Scientist: How does a small helical binder cover a surface where aromatic rings lie beside charged groups and exposed backbone? It has to bury the greasy parts without leaving polar atoms unpaired. The target here is a minor capsid protein, possibly just one domain, and the design is a 76-residue minibinder.

Target sequence: MDTKQLDLDDRLADFFDKETGGTIMLGHMPENGQVSLLQDPGSAPTGAPYFNGNEPMSMQYEVLCSTQDYLTARQLLSPIANAISKISGETVQSQNGTFTCDHAEVTGFPFNQLVDTSGKMFWITNFIVYIDLIREE

Starting design: SRSARLLARFQAVLQRLRDLEQEAIDNGIDAEGIKLLIGVVQESFKKYDDDKREELVDFLEEDAAMLAEWIRAAAQ

In silico complex, binder last:
Amino acid sequence: MDTKQLDLDDRLADFFDKETGGTIMLGHMPENGQVSLLQDPGSAPTGAPYFNGNEPMSMQYEVLCSTQDYLTARQLLSPIANAISKISGETVQSQNGTFTCDHAEVTGFPFNQLVDTSGKMFWITNFIVYIDLIREE
Amino acid sequence: SRSARLLARFQAVLQRLRDLEQEAIDNGIDAEGIKLLIGVVQESFKKYDDDKREELVDFLEEDAAMLAEWIRAAAQ
Repeated sequence: MDTKQLDLDDRLADFFDKETGGTIMLGHMPENGQVSLLQDPGSAPTGAPYFNGNEPMSMQYEVLCSTQDYLTARQLLSPIANAISKISGETVQSQNGTFTCDHAEVTGFPFNQLVDTSGKMFWITNFIVYIDLIREE
Repeated sequence: SRSARLLARFQAVLQRLRDLEQEAIDNGIDAEGIKLLIGVVQESFKKYDDDKREELVDFLEEDAAMLAEWIRAAAQ
């Protein structure tokens, strides 16, 4: 049987673009001045499947930018952090019926810094999106 | 003056970050992120005009407060 691909990543990117007026890059590390959305390892069920086969899930994400400038990082990421608080079943909806969204929350310190092996600095907001996966018959 | 007030606020929050760095160290919490933040904000403040300095200091005061709460929670 055909299995529809979960479209959560695309719907999150669309929502962030709408809320911030920007263009979020999906699935790869940001170049200078860009903001990227990545799904992280650790997405997992939050409970047993429901009687109808739907499954509650926590989905791990990060939004990050690359810059050496504090104000640039805060200006890029603060609107995203505000948008995360608005994630809900009304604001983020699957276009192929693969999920329903409940809410999201920022995890940890919201503007963490990371320096990679080349000395490039990244600024990161980690968050979880809580959804129900929808099973097709 | 606005410039003098912004400098005073910046120096105060910078000192708060240095105190938080030491508190993290004293509690066995990784302080490298705080050390990096201190360096970046000093370079940014130096280059900025007063409008950008005010925005920087506003954000940094928020971040310092959140960082203090995070360190307190992690130290338990």

Colleague: Every structure and binding outcome we discuss is a computational prediction, not a measurement. Each variant makes a substitution in the working design, the best one so far, and is compared with it.

Scientist: What happens to binding if we go with L37Y?

Colleague: It is predicted to stay roughly unchanged, so leucine remains. From the binder's second helix, either side chain rests against the target's Tyr70 and Trp123, though the binder's Val40 loses touch with Tyr70. The ring seems to fit without adding anything.

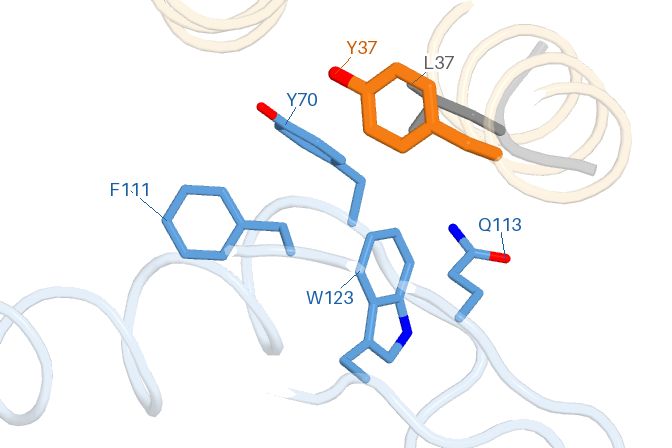
L37Y, with the old side chain gray, the new one orange, and target residues Tyr70, Phe111, Gln113 and Trp123 blue. These views use one predicted model apiece and draw its polar contacts as dashes; a bond that most other predictions lack is treated as absent in the text.

Scientist: Where does L60Y land relative to the working design?

Colleague: Far below it in predicted binding. Leu60, on the binder's third helix, lies against the target's Tyr70 and hydrogen-bonds to it through its own backbone. With tyrosine, no reliable bound arrangement emerges. Crowding is plausible, but there are no new contacts to inspect.

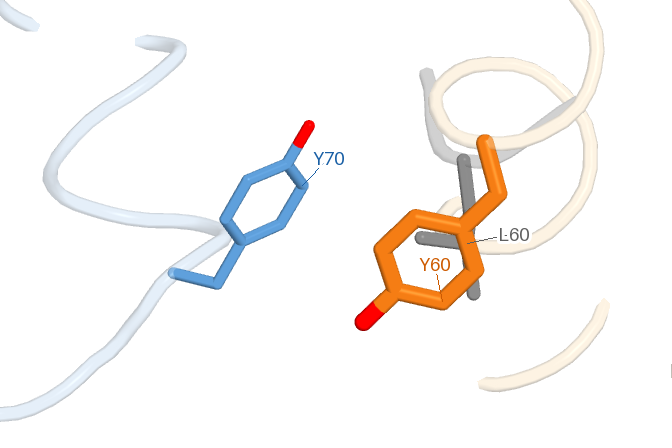
L60Y beside the target's Tyr70.

Scientist: Does S44N weaken the interaction?

Colleague: No, the modelled interaction tightens, and S44N enters the working design. Ser44, on the binder's second helix, only grazes the target's Asp69 and Tyr70. Asparagine meets Asp69 and hydrogen-bonds to the Tyr70 backbone. That extra reach apparently outweighs the binder's losses: Val40's contact with Tyr70, and Tyr48's hydrogen bond to the target backbone at Leu71.

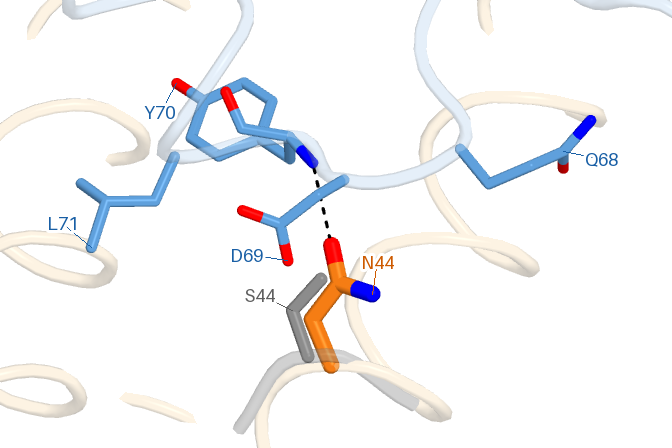
S44N with target residues Gln68, Asp69, Tyr70 and Leu71.

Scientist: Is L56Y bad news for binding?

Colleague: Yes, the prediction is weaker binding. Leu56, on the binder's third helix, touches the target's Tyr70. Tyrosine also reaches the neighboring Leu71, but the binder's Tyr48 stops resting on the target's Asp69. Perhaps the rigid ring gains its contact by disturbing the surrounding fit.

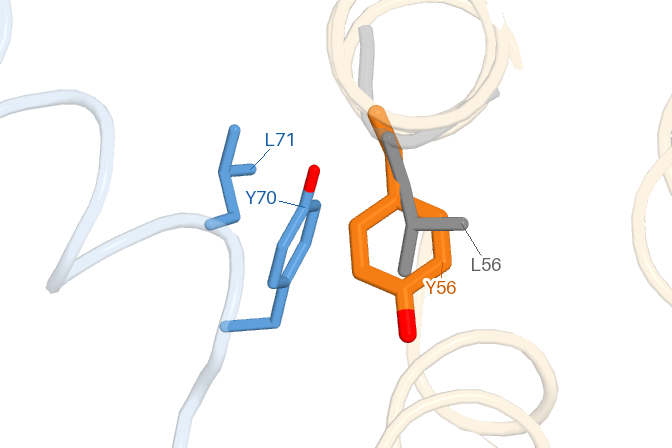
L56Y next to the target's Tyr70 and Leu71.

Scientist: Give a verdict on D63W: tighter, looser or the same?

Colleague: Much looser, as computed. Asp63, on the binder's third helix, hydrogen-bonds to the target's Tyr70 and lies against its Arg74, forming a salt bridge. Tryptophan removes the charge and adds considerable bulk. Either could be responsible, since the variant has no dependable placement on the target.

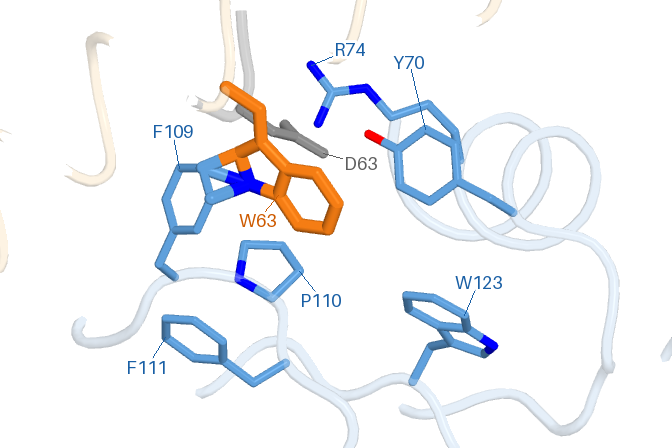
D63W among target residues Tyr70, Arg74, Phe109, Pro110, Phe111 and Trp123.

Scientist: Predict the consequence of D63I for target engagement.

Colleague: Much weaker engagement is expected. Isoleucine merely brushes the target's Tyr70, with neither the hydrogen bond nor the salt bridge. The binder also loses hydrogen bonds from Glu55 to the target's Gln75, and from its Phe59 and Leu60 backbone to Tyr70. Since a smaller hydrophobe also fares badly, the lost polar pairing probably matters beyond bulk.

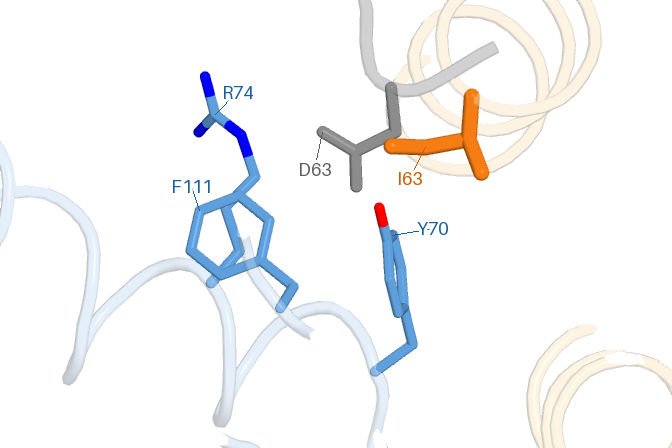
D63I with the target's Tyr70, Arg74 and Phe111.

Scientist: What happens to binding with L56M?

Colleague: It is predicted to improve, so L56M joins S44N. Methionine keeps the contact with the target's Tyr70 and adds Leu71, as tyrosine does, but its flexible chain may fit more easily. The binder's Tyr48 regains its bond to the Leu71 backbone, while its Leu36 and Asp63 reach the target's Leu114 and Phe109, respectively. In exchange, the binder gives up Asn44's contact with Asp69 and Phe59's backbone bond to Tyr70.

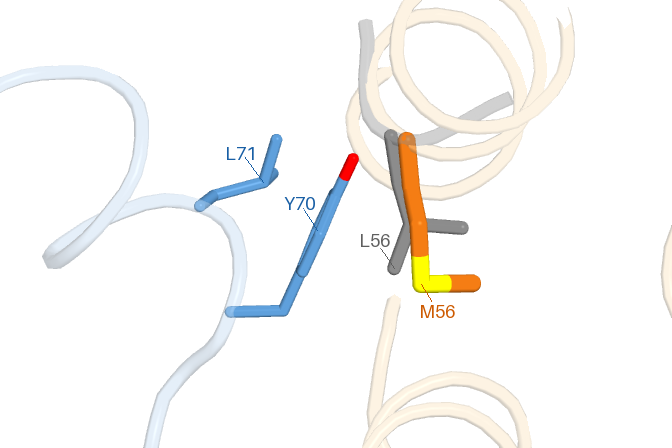
L56M beside target residues Tyr70 and Leu71.

Scientist: Where does F59D land against the working design?

Colleague: On par in the predictions, so phenylalanine stays. Phe59, on the binder's third helix, covers the target's Tyr70, Leu71 and Arg74. Aspartate gives up Leu71 but forms a salt bridge with Arg74. That may offset the losses, which include the binder's Glu55 bond to Gln75 and its Met66 contact with the target's Phe109.

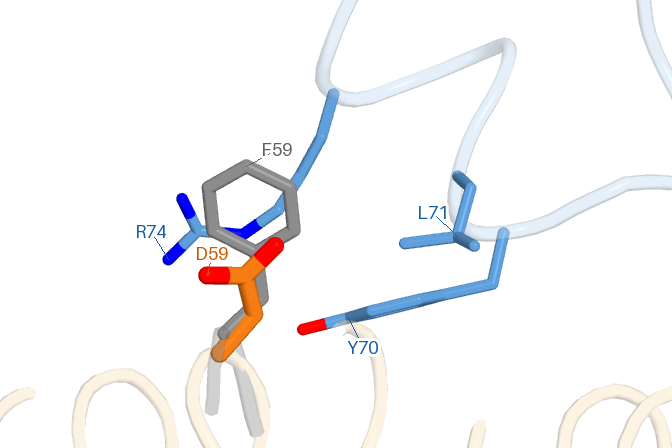
F59D with the target's Tyr70, Leu71 and Arg74.

Scientist: Does I34Q weaken the interaction?

Colleague: Yes, it weakens the modelled interaction. Ile34, on the binder's second helix, has no consistent target partner. Glutamine touches the target's Phe109 and hydrogen-bonds to Asn112, and the binder backbone gains bonds to the target's Gln113 and Arg74. However, the binder's Leu36 leaves the target's Leu114 and Val115, and its Leu60 backbone releases Tyr70. The new bonds apparently cannot repay those losses.

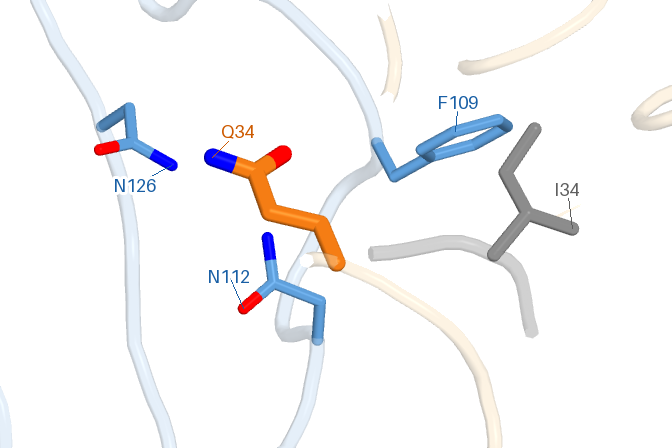
I34Q, with the old binder laid onto the new pose, near target residues Phe109, Asn112 and Asn126.

Scientist: Is binding tighter, looser or the same with V40N?

Colleague: Tighter, by prediction, and V40N is carried forward with S44N and L56M. Val40, on the binder's second helix, sits against the target's Met121 and Trp123. Asparagine preserves that and hydrogen-bonds to the target backbone at Gln68, although the binder's Leu60 backbone loses its bond to Tyr70. A small amide seems suited to this border between hydrophobic surface and loop.

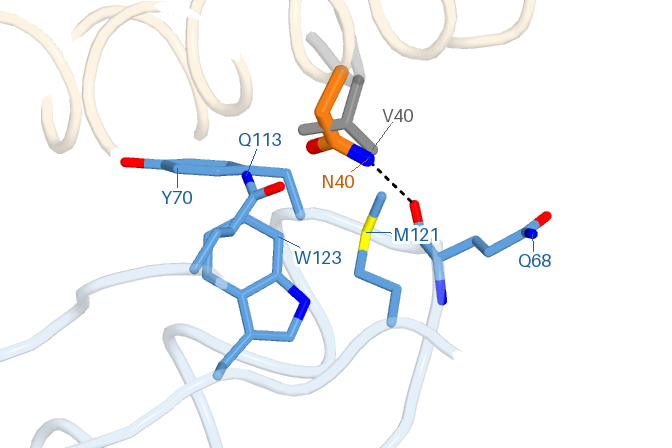
V40N among the target's Gln68, Tyr70, Gln113, Met121 and Trp123.

Scientist: Predict what F59Y does to engagement.

Colleague: Little change is expected, and the binder keeps Phe59. Both rings cover the target's Tyr70, Leu71 and Arg74, and the added hydroxyl finds no bonding partner on the target.

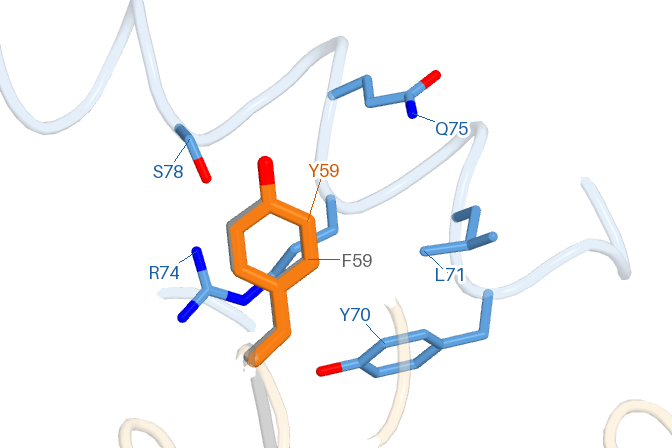
F59Y with target residues Tyr70, Leu71, Arg74, Gln75 and Ser78.

Scientist: What happens if we go with K52L?

Colleague: Predicted binding gets weaker. Lys52, on the binder's third helix, leans on the target's Leu71, and so does leucine. The binder's Trp70 gains contact with the target's Phe109 as Met66 loses it, and the binder's Leu37 backbone bonds to the target's Gln113. These contacts don't readily explain the decline.

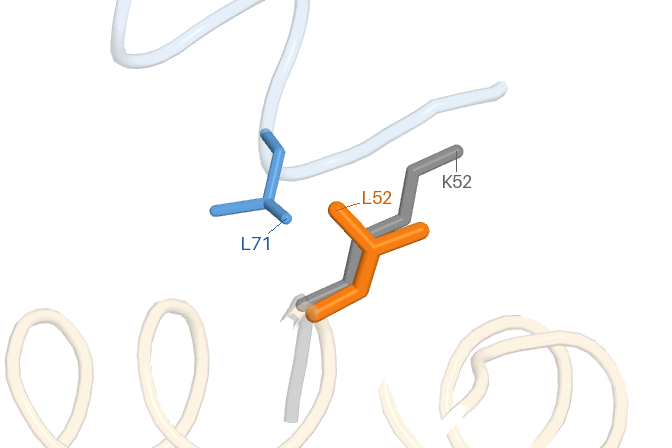
K52L beside the target's Leu71.

Scientist: Where does N44Q land?

Colleague: Far below the working design in computed binding. The binder's Asn44 now hydrogen-bonds to the target backbone at Gln68 and Tyr70, whereas glutamine only skims that stretch. The binder's Leu36 also loses the target's Leu114 and Val115, and its Tyr48 loses the Leu71 backbone bond. Hydrogen bonds need precise geometry, and one extra methylene probably misplaces the amide.

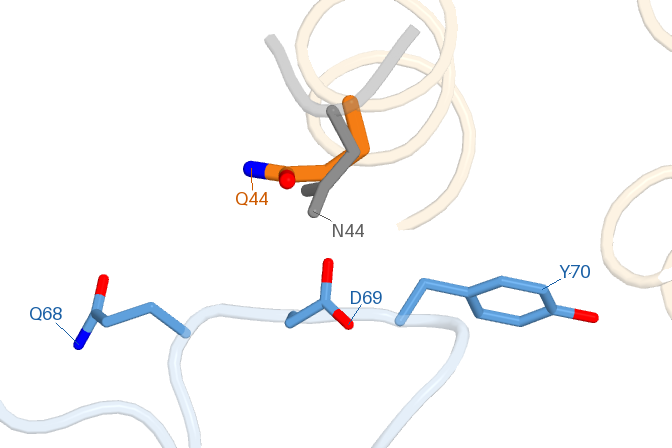
N44Q near target residues Gln68, Asp69 and Tyr70.

Scientist: Does R72K weaken the interaction?

Colleague: No, the modelled interaction is essentially unaffected, and arginine stays. At this position on the binder's third helix, neither side chain consistently reaches the target, and the positive charge is conserved.

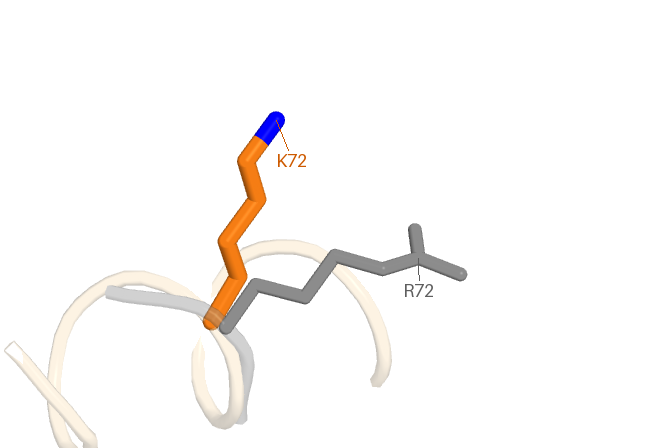
R72K, with no target residue close enough to draw.

Scientist: Is K52H bad news for binding?

Colleague: Neither good nor bad in the predictions, so the binder retains Lys52. Histidine touches the target's Leu71 just as lysine and leucine do. Since only leucine fares worse, the position may prefer some polarity.

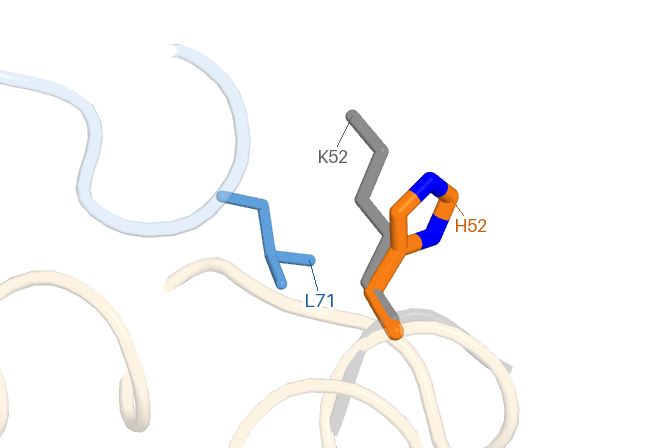
K52H next to the target's Leu71.

Scientist: What is the verdict on D63T?

Colleague: Looser predicted binding. Threonine hydrogen-bonds to the target's Arg74 but lacks aspartate's salt bridge, Tyr70 bond and Phe109 contact. The binder's Leu36 leaves the target strand from Gln113 to Val115, while its Ile34, Leu67 and Trp70 gain contacts on the target loop at Phe109 or Pro110. Keeping a polar link may explain why the penalty is milder than with isoleucine or tryptophan.

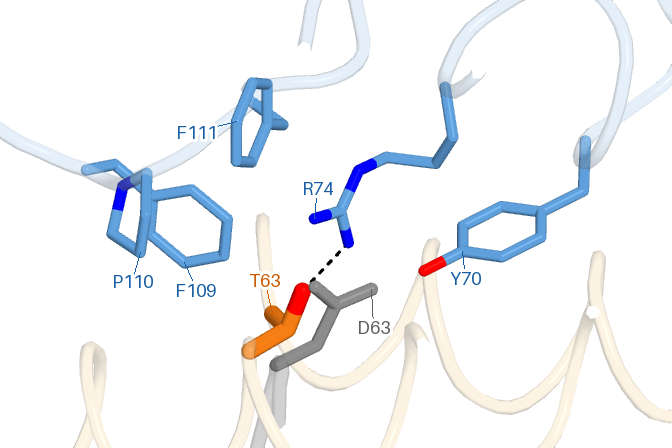
D63T among target residues Tyr70, Arg74, Phe109, Pro110 and Phe111.

Scientist: Predict the consequence of M66E.

Colleague: Weaker engagement is expected. Met66, on the binder's third helix, spreads across the target's Phe109, Pro110 and Phe111, while glutamate hardly reaches Pro110. The binder's Glu55, Met56 and Asp63 also lose the target's Gln75, Leu71 and Phe109, respectively. A carboxylate is costly to remove from water, and this nonpolar patch probably offers little in return.

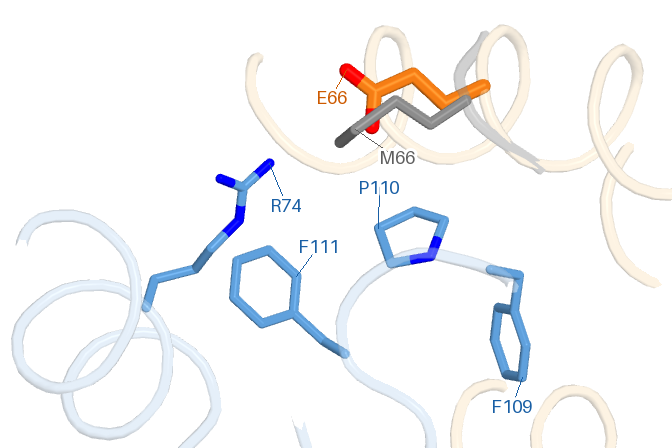
M66E with the target's Arg74, Phe109, Pro110 and Phe111.

Scientist: What happens to binding with L37M?

Colleague: Very little, by prediction, so leucine is kept. The binder's Leu37 touches the target's Tyr70 and Trp123, whereas methionine meets Phe109 instead. It looks like an even trade of aromatic partners.

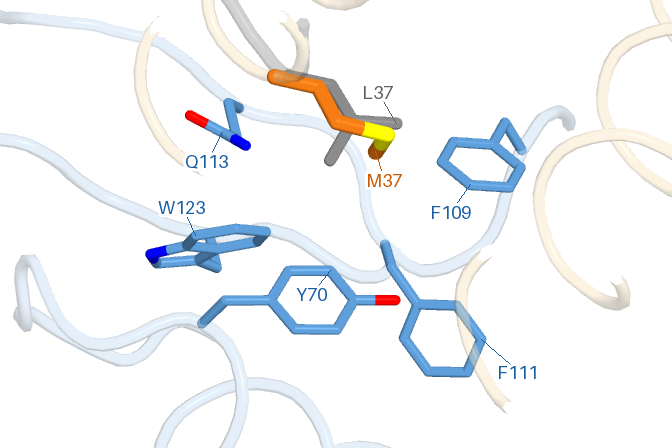
L37M among target residues Tyr70, Phe109, Phe111, Gln113 and Trp123.

Scientist: Which design comes out best overall?

Colleague: S44N/L56M/V40N. Its predicted binding is far better than the starting design's, and its interface is modelled with confidence.

Final sequence: SRSARLLARFQAVLQRLRDLEQEAIDNGIDAEGIKLLIGNVQENFKKYDDDKREEMVDFLEEDAAMLAEWIRAAAQ

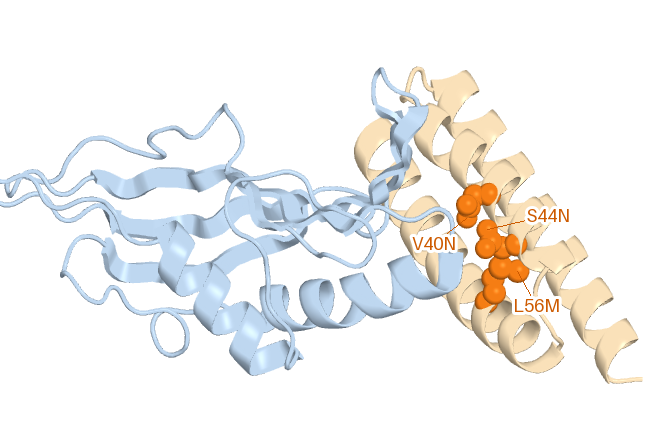
The final complex, with the target pale blue, the binder pale orange, and the side chains of S44N/L56M/V40N as orange spheres.

Scientist: What does this target want from a binder?

Colleague: The predictions favor hydrophobic cover around the target's Tyr70 and Leu71, supplied by the binder's Leu37, Val41, Met56, Phe59 and Leu60. Flexible methionine does best of those tried at 56, while 37 and 59 tolerate alternatives. Further nonpolar contact comes from the binder's Leu36 on the target strand around Val115, and from its Met66, Leu67 and Trp70 on the loop around Phe109.

They also favor precisely placed polar groups. The binder's short amides, Asn40 and Asn44, bond to the target backbone, as does its loop residue Tyr48. Its Asp63 pairs with the target's Tyr70 and Arg74 and outperforms every replacement tried, while its Glu62 also engages that arginine.

On the binder, the predictions argue against tyrosine at 56 or 60, glutamine at 34 or 44, leucine at 52, glutamate at 66 and losing the carboxylate at 63. New contacts seem to help most when the existing fit largely survives.